A binder to this site on the GxxExxY protein from the Parcubacteria group faces a mixed chemical problem. Where a helix meets a strand, nonpolar side chains lie among charged ones and exposed backbone groups, so covering the surface also means finding partners for polar atoms that lose their water.

Target sequence: MTIYTKKGEQILYEKESYVLRGLFMKIYNEIGPGIKESVYVKALIQEFKENNILFENEKNIKIIRKGEVIGKFRVDFLVYNKIIIEIKALEFLPAVSQRQLQTYLSGSVYRLGFLVNFGGNKLEIIRKINDKAKRLALL

Starting nanobody sequence: QVQLVESGGGLVQPGGRLRLSCAASGFTSSIDLMQWYRQSPGTERELVAAINLKRGTTDYGDSVKGRFTISRDNAKTTVYLEMNSLKPEDTATYYCSAFAPFNRYWGRGTQVTVSS

The predicted pose of the binder on its target:
């Protein structure tokens, strides 16, 4: 018999998220806004290597419908084999970027994604969850 | 002329062991990270193990933790994947990958089949 606290059950990948948010903040504090997106991506690659984080960059993610692969999209990172990360370097993060991340997640087997914008006056980290992926991963 | 060549794959019974090798050649920049991936038919490619070649630190995917060990030779030109307690679900093509430092390279893969 397994006993769960309601707080613990509702925090998906809490330890991994804490580490990742720390790295996003470190990069933002060190580099700041106003640089092209590829610089932040390379800085994250450096941090993932230094912190021994499993990652893939430019990962093709399959879109699955009715049990079949019907397309794919490319994300900036897949980390820990389970968390999608999209990077932007925009002065203002448009709402369509959040909808795009949600769409990517909804069409995939992944449960958690971050959209991270380094280009604004403050670091913006948007977290999205795909509840549909629960059914693909559960008993 | 950059090359990653995997070897050591084969057919093995459940509970068995295999050792995979990945030999790197032709690199002019230092390789600083090497990884093992695997892919079974009908699944997405899965990151299995990683070794930081500067620090010697390692990490593993949850599905293989405690059963697989990644290591390197003294010259840092070959990495190994020791696979113990093999299960049918470990059946896959195993790929080696390397970073030098921002360019990623892939091997051709070696087949591992775990079957009774």
């Amino acid at each position: 018999m397994t006993i769960y606290t309601k707080k613990g059950e509702q925090i998906l990948y809490e330890k991994e998220s804490y580490v990742l948010r720390g790295l996003f903040m470190k990069i933002y504090n060190e580099i700041g806004p106003g640089i092209k997106e590829s610089v932040y991506v390379k800085a994250l690659i450096q941090e993932f290597k230094e912190n021994n984080i499993l990652f893939e960059n430019e990962k093709n993610i399959k879109i699955i419908r009715k049990g079949e692969v019907i397309g794919k999209f490319r994300v900036d990172f897949l980390v820990y084999n389970k968390i999608i990360i999209e990077i932007k370097a925009l002065e203002f993060l448009p709402a369509v970027s959040q909808r795009q991340l949600q769409t990517y997640l909804s069409g995939s087997v992944y449960r958690l994604g971050f959209l991270v914008n380094f280009g604004g006056n403050k670091l913006e980290i948007i977290r999205k969850i795909n509840d549909k992926a629960k059914r693909l991963a559960l008993l | 002329q950059v090359q990653l060549v995997e070897s050591g794959g084969g057919l093995v019974q459940p509970g068995g062991r295999l050792r995979l090798s990945c030999a790197a050649s032709g690199f002019t920049s230092s390789i600083d990270l090497m990884q093992w991936y695997r892919q079974s038919p009908g699944t997405e490619r899965e990151l299995v193990a990683a070794i930081n070649l500067k620090r010697g630190t390692t990490d593993y995917g949850d599905s293989v933790k405690g059963r697989f060990t990644i290591s390197r030779d003294n010259a840092k030109t070959t990495v190994y994947l020791e696979m113990n307690s093999l299960k049918p679900e470990d059946t896959a093509t195993y790929y080696c990958s390397a970073f030098a430092p921002f360019n990623r390279y892939w091997g051709r893969g070696t087949q591992v089949t775990v079957s009774s």

Numbering is sequential along each chain and follows no antibody scheme. All structures and outcomes are computed predictions, none confirmed by experiment.

## Step 1: T57R

The CDR2 replacement T57R is predicted to leave binding about the same. Threonine only grazes target N52, and arginine grazes target E50 as well, apparently without putting its charge to use. The starting design is kept.

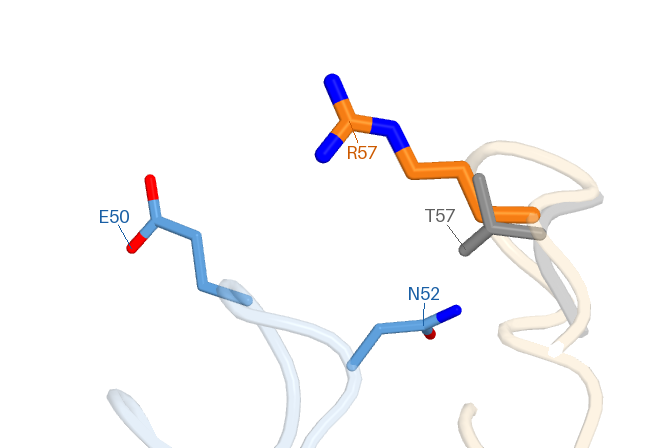
T57R near target E50 and N52, with the old side chain gray, the new one orange and target residues blue. The close-ups each come from a single predicted structure, whose polar contacts are dashed; a bond that most other predictions lack is treated as absent in the text.

## Step 2: N52Q

N52Q, in CDR2, is predicted to diminish binding sharply. The binder's asparagine hydrogen-bonds to the backbone of target K49, whereas the glutamine variant cannot be placed with confidence. One extra methylene may carry the amide past its partner.

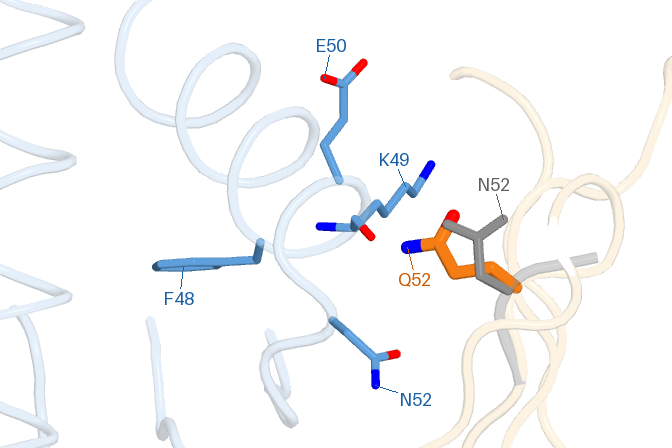
N52Q overlaid on the earlier pose, with target F48, K49, E50 and N52.

## Step 3: L33Y and D59Y

Together, L33Y in CDR1 and D59Y in CDR2 greatly diminish predicted binding. Binder L33 rests against target K49 and F55, and D59 against target L54. With two tyrosines, no reliable complex emerges. Crowding is plausible, but this step cannot assign it to either ring.

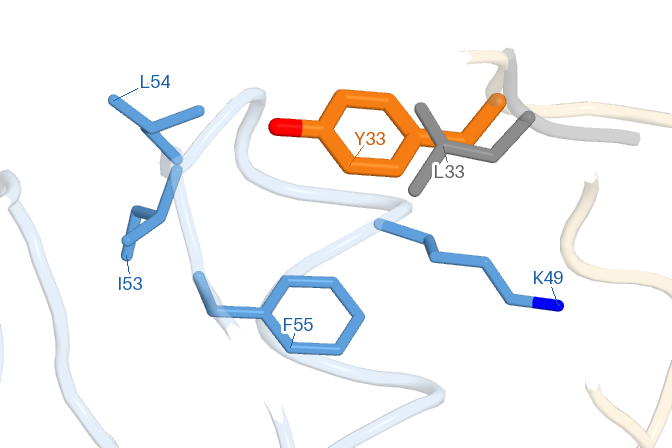
L33Y with target K49, I53, L54 and F55.

## Step 4: F99L and F102Y

The CDR3 pair F99L and F102Y is expected to diminish binding severely. Binder F99 contacts target K49 and F55, while F102 lies on the target helix at K42, I45 and Q46. The variant's position is uncertain. The lost ring, the added hydroxyl or both could be responsible.

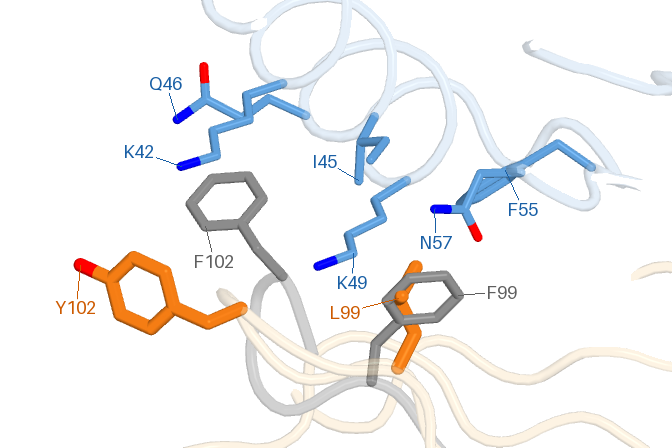
F99L and F102Y overlaid on the earlier pose, with target K42, I45, Q46, K49, F55 and N57.

## Step 5: N52E

With N52E in the binder, predicted binding diminishes steeply. Asparagine's hydrogen bond to the target K49 backbone gives way to an unresolved interface. Glutamate shares glutamine's extra length and lacks its amide donor, so both results suggest that this bond depends on precise geometry.

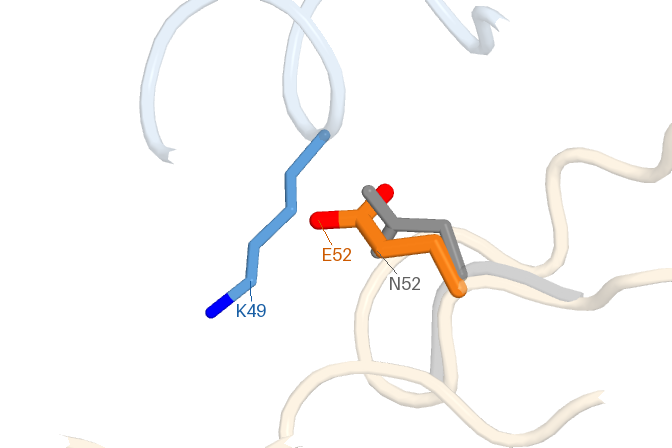
N52E overlaid on the earlier pose, with target K49.

## Step 6: L33Y and F99W

Together, L33Y in CDR1 and F99W in CDR3 greatly boost predicted binding. Both positions keep their contacts with target K49 and F55, and tryptophan also reaches target I45 and N57. The broader rings probably cover the lysine's hydrocarbon stem and the neighboring phenylalanine more fully, although neither replacement can be credited alone. Both are carried forward in the best design so far.

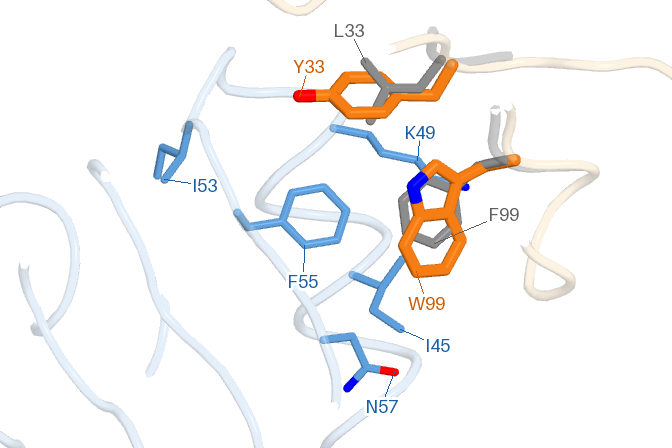
L33Y and F99W with target I45, K49, I53, F55 and N57.

## Step 7: D32T and D59L

Combining D32T in CDR1 with D59L in CDR2 is predicted to diminish binding heavily. Binder D32 lies against target K49 and forms a salt bridge with it, while D59 touches target L54. The variant has no dependable placement. Losing the charge pair is a likely cost, though leucine may contribute.

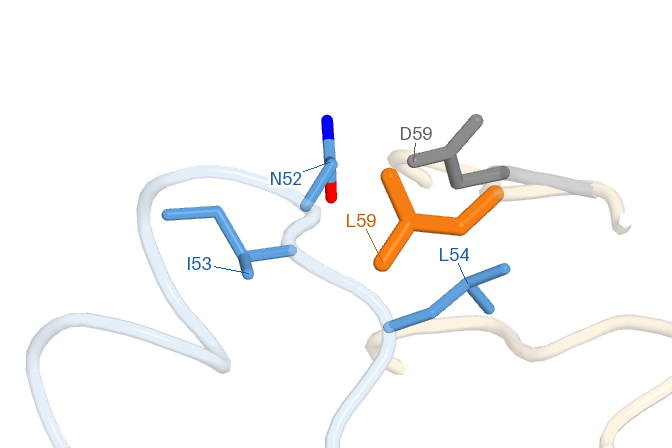
D59L overlaid on the earlier pose, with target N52, I53 and L54.

## Step 8: R104L

R104L, in CDR3, sharply diminishes modelled binding. In the best design so far, arginine only brushes target E56 and N57, yet the leucine variant yields no convincing complex. Such light contacts do not explain the loss.

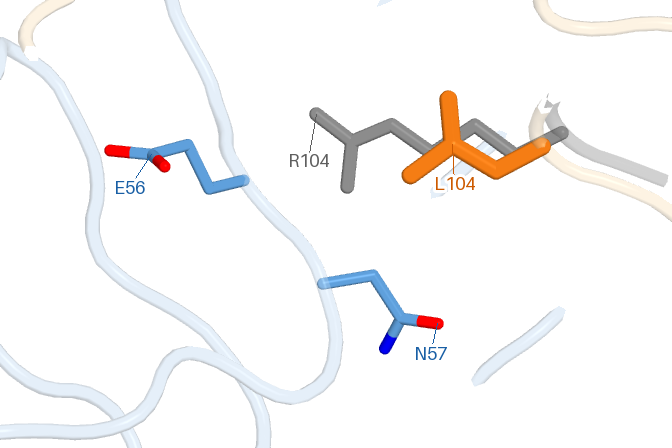
R104L overlaid on the earlier pose, with target E56 and N57.

## Step 9: Y33S and N52D

When the binder takes Y33S and N52D, binding is predicted to diminish greatly. Serine removes the ring that covers target K49 and F55, and aspartate removes the amide that bonds to the K49 backbone. Either loss might explain why the variant finds no clear orientation.

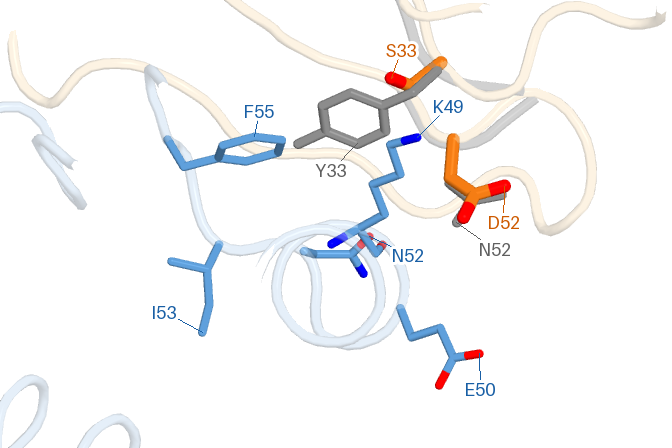
Y33S and N52D overlaid on the earlier pose, with target K49, E50, N52, I53 and F55.

## Step 10: Y33Q and D59S

Y33Q with D59S is expected to diminish binding substantially. Glutamine trades tyrosine's packing against target K49 and F55 for a hydrogen bond to target N52. Serine keeps the contact with target L54 and also bonds to target N52, as do the backbones of binder A50, N52 and T57.

Meanwhile, binder Q35 loses its bond to the target F55 backbone, W99 leaves target N57, and F102 leaves target I45. The added hydrogen bonds apparently cannot make up for these losses.

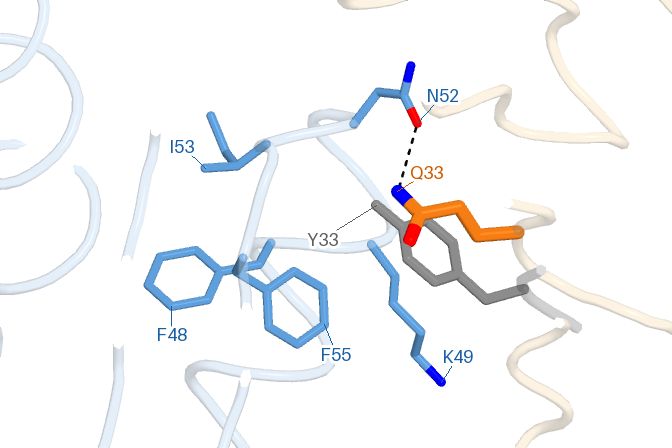
Y33Q with target F48, K49, N52, I53 and F55.

## Step 11: D32E

The CDR1 replacement D32E strongly diminishes predicted binding. Glutamate preserves the salt bridge to target K49 but loses aspartate's packing against it. Elsewhere, binder Y33 gains a hydrogen bond to the target I53 backbone, and T57 settles against target N52. Charge alone seems insufficient here, and the shorter acid probably fits more closely.

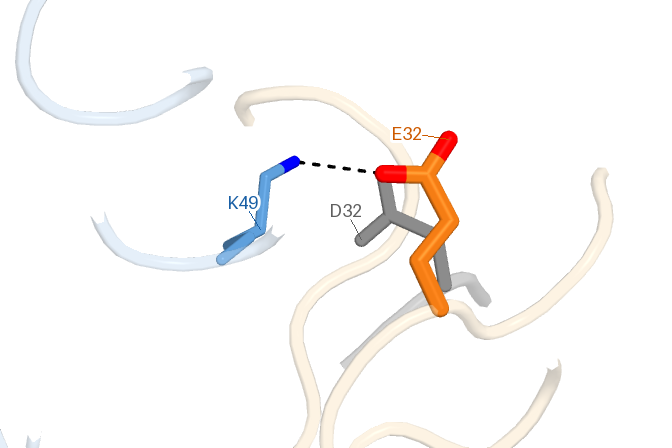
D32E with target K49.

## Step 12: P101G

P101G, in CDR3, is predicted to boost binding. Both residues hydrogen-bond to target K49 through their backbone, so that contact needs no proline ring. Binder Y33 gains a bond to the target I53 backbone and T57 packs against target N52, but both contacts also appear with D32E and cannot alone explain the gain. Glycine may let the loop settle with less strain. It joins the best design so far.

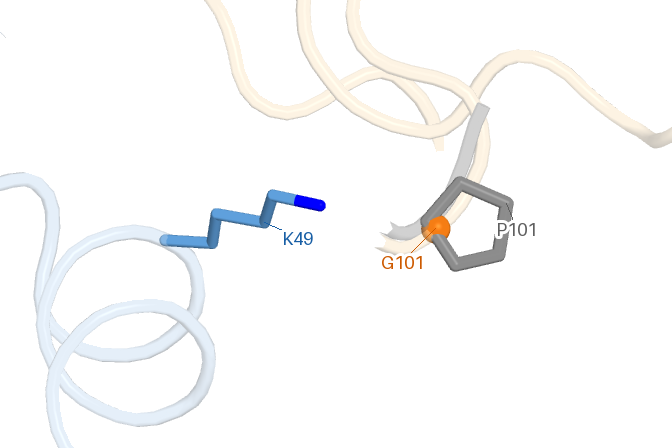
P101G with target K49.

## Step 13: N52L and F102Y

Pairing N52L in CDR2 with F102Y in CDR3 diminishes computed binding severely. Leucine cannot reproduce asparagine's hydrogen bond to the target K49 backbone, and tyrosine adds a hydroxyl to the ring lying on target K42, I45 and Q46. No trustworthy arrangement results, and the two effects cannot be separated.

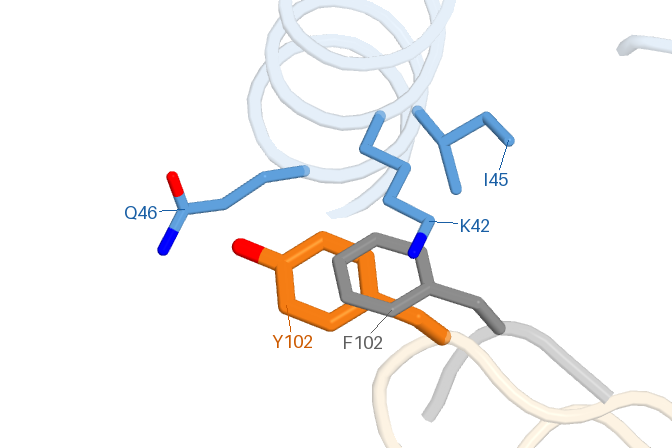
F102Y with target K42, I45 and Q46.

## Step 14: Y33T

With Y33T in CDR1, binding is predicted to diminish greatly. Threonine still touches target K49 but loses tyrosine's contact with F55 and its bond to the I53 backbone. Binder Q35 and R104 lose bonds to the backbones of target F55 and N57, respectively, and binder L47 leaves target E56. The ring may therefore help seat the nanobody along the whole strand.

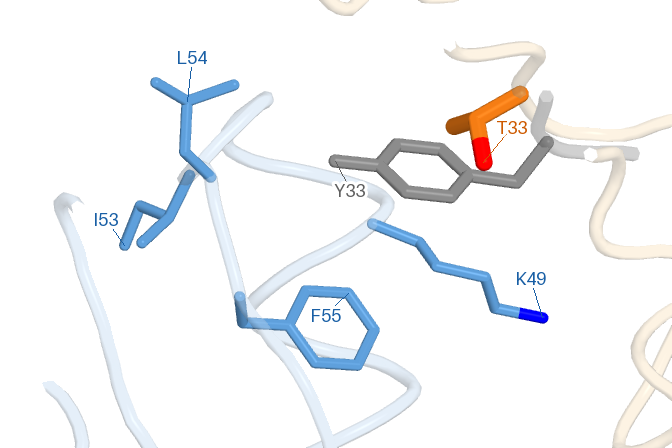
Y33T with target K49, I53, L54 and F55.

## Step 15: D59S

On its own, D59S in CDR2 boosts predicted binding. Serine retains aspartate's contact with target L54 and adds one with target N52. A small, neutral side chain is plausibly easier to bury beside leucine than a carboxylate. The result also points to Y33Q as the likelier liability in step 10. S59 enters the best design so far.

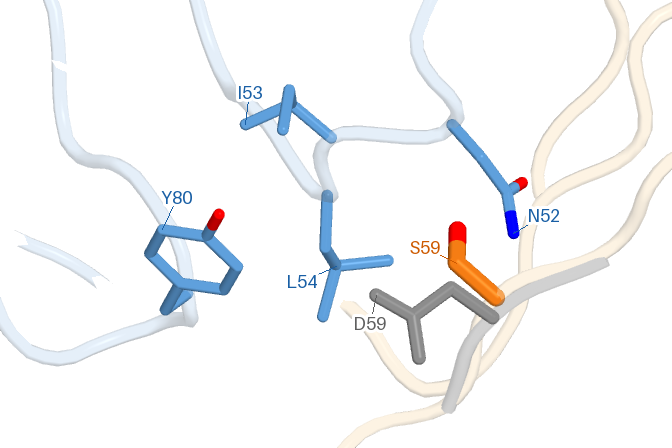
D59S with target N52, I53, L54 and Y80.

## Step 16: D32L

D32L, in CDR1, is expected to diminish binding sharply. Aspartate both packs against target K49 and pairs with its charge, whereas leucine makes no lasting target contact. Taken with D32E, this suggests that the position needs both negative charge and short reach.

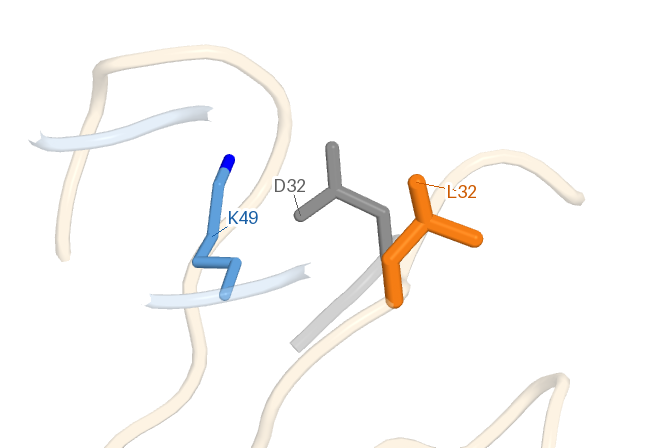
D32L with target K49.

## Final design

The overall best design carries L33Y, D59S, F99W and P101G. Its interface is modelled with confidence, and it is predicted to bind far better than the starting nanobody.

Final sequence: QVQLVESGGGLVQPGGRLRLSCAASGFTSSIDYMQWYRQSPGTERELVAAINLKRGTTSYGDSVKGRFTISRDNAKTTVYLEMNSLKPEDTATYYCSAWAGFNRYWGRGTQVTVSS

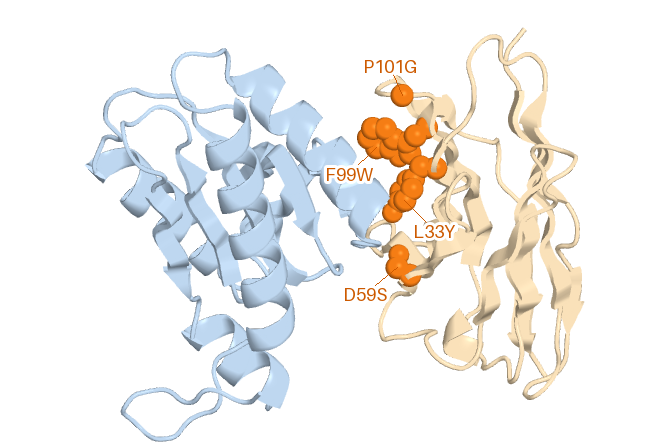
The final complex, with the target pale blue, the binder pale orange and side chains that differ from the start as orange spheres.

## What the predictions favor

The predictions favor a binder that surrounds target K49 and covers the adjacent F55. On the binder, this means a short acid at 32 for the lysine's charge, large aromatics at 33 and 99 for packing, and asparagine at 52 for the lysine's backbone. Glycine suits 101, where the backbone makes the contact, and serine suits 59, beside target L54. Binder F102 covers the helix, while Q35 and framework residues Y37 and L47 line the strand, although none of these four is tested alone.

The predictions argue against lengthening binder residues 32 or 52, removing the charge at 32, exchanging the ring at 33 for a smaller polar side chain, or putting leucine at 104. Extra hydrogen bonds appear to be a poor trade when they cost aromatic packing around target K49 and F55.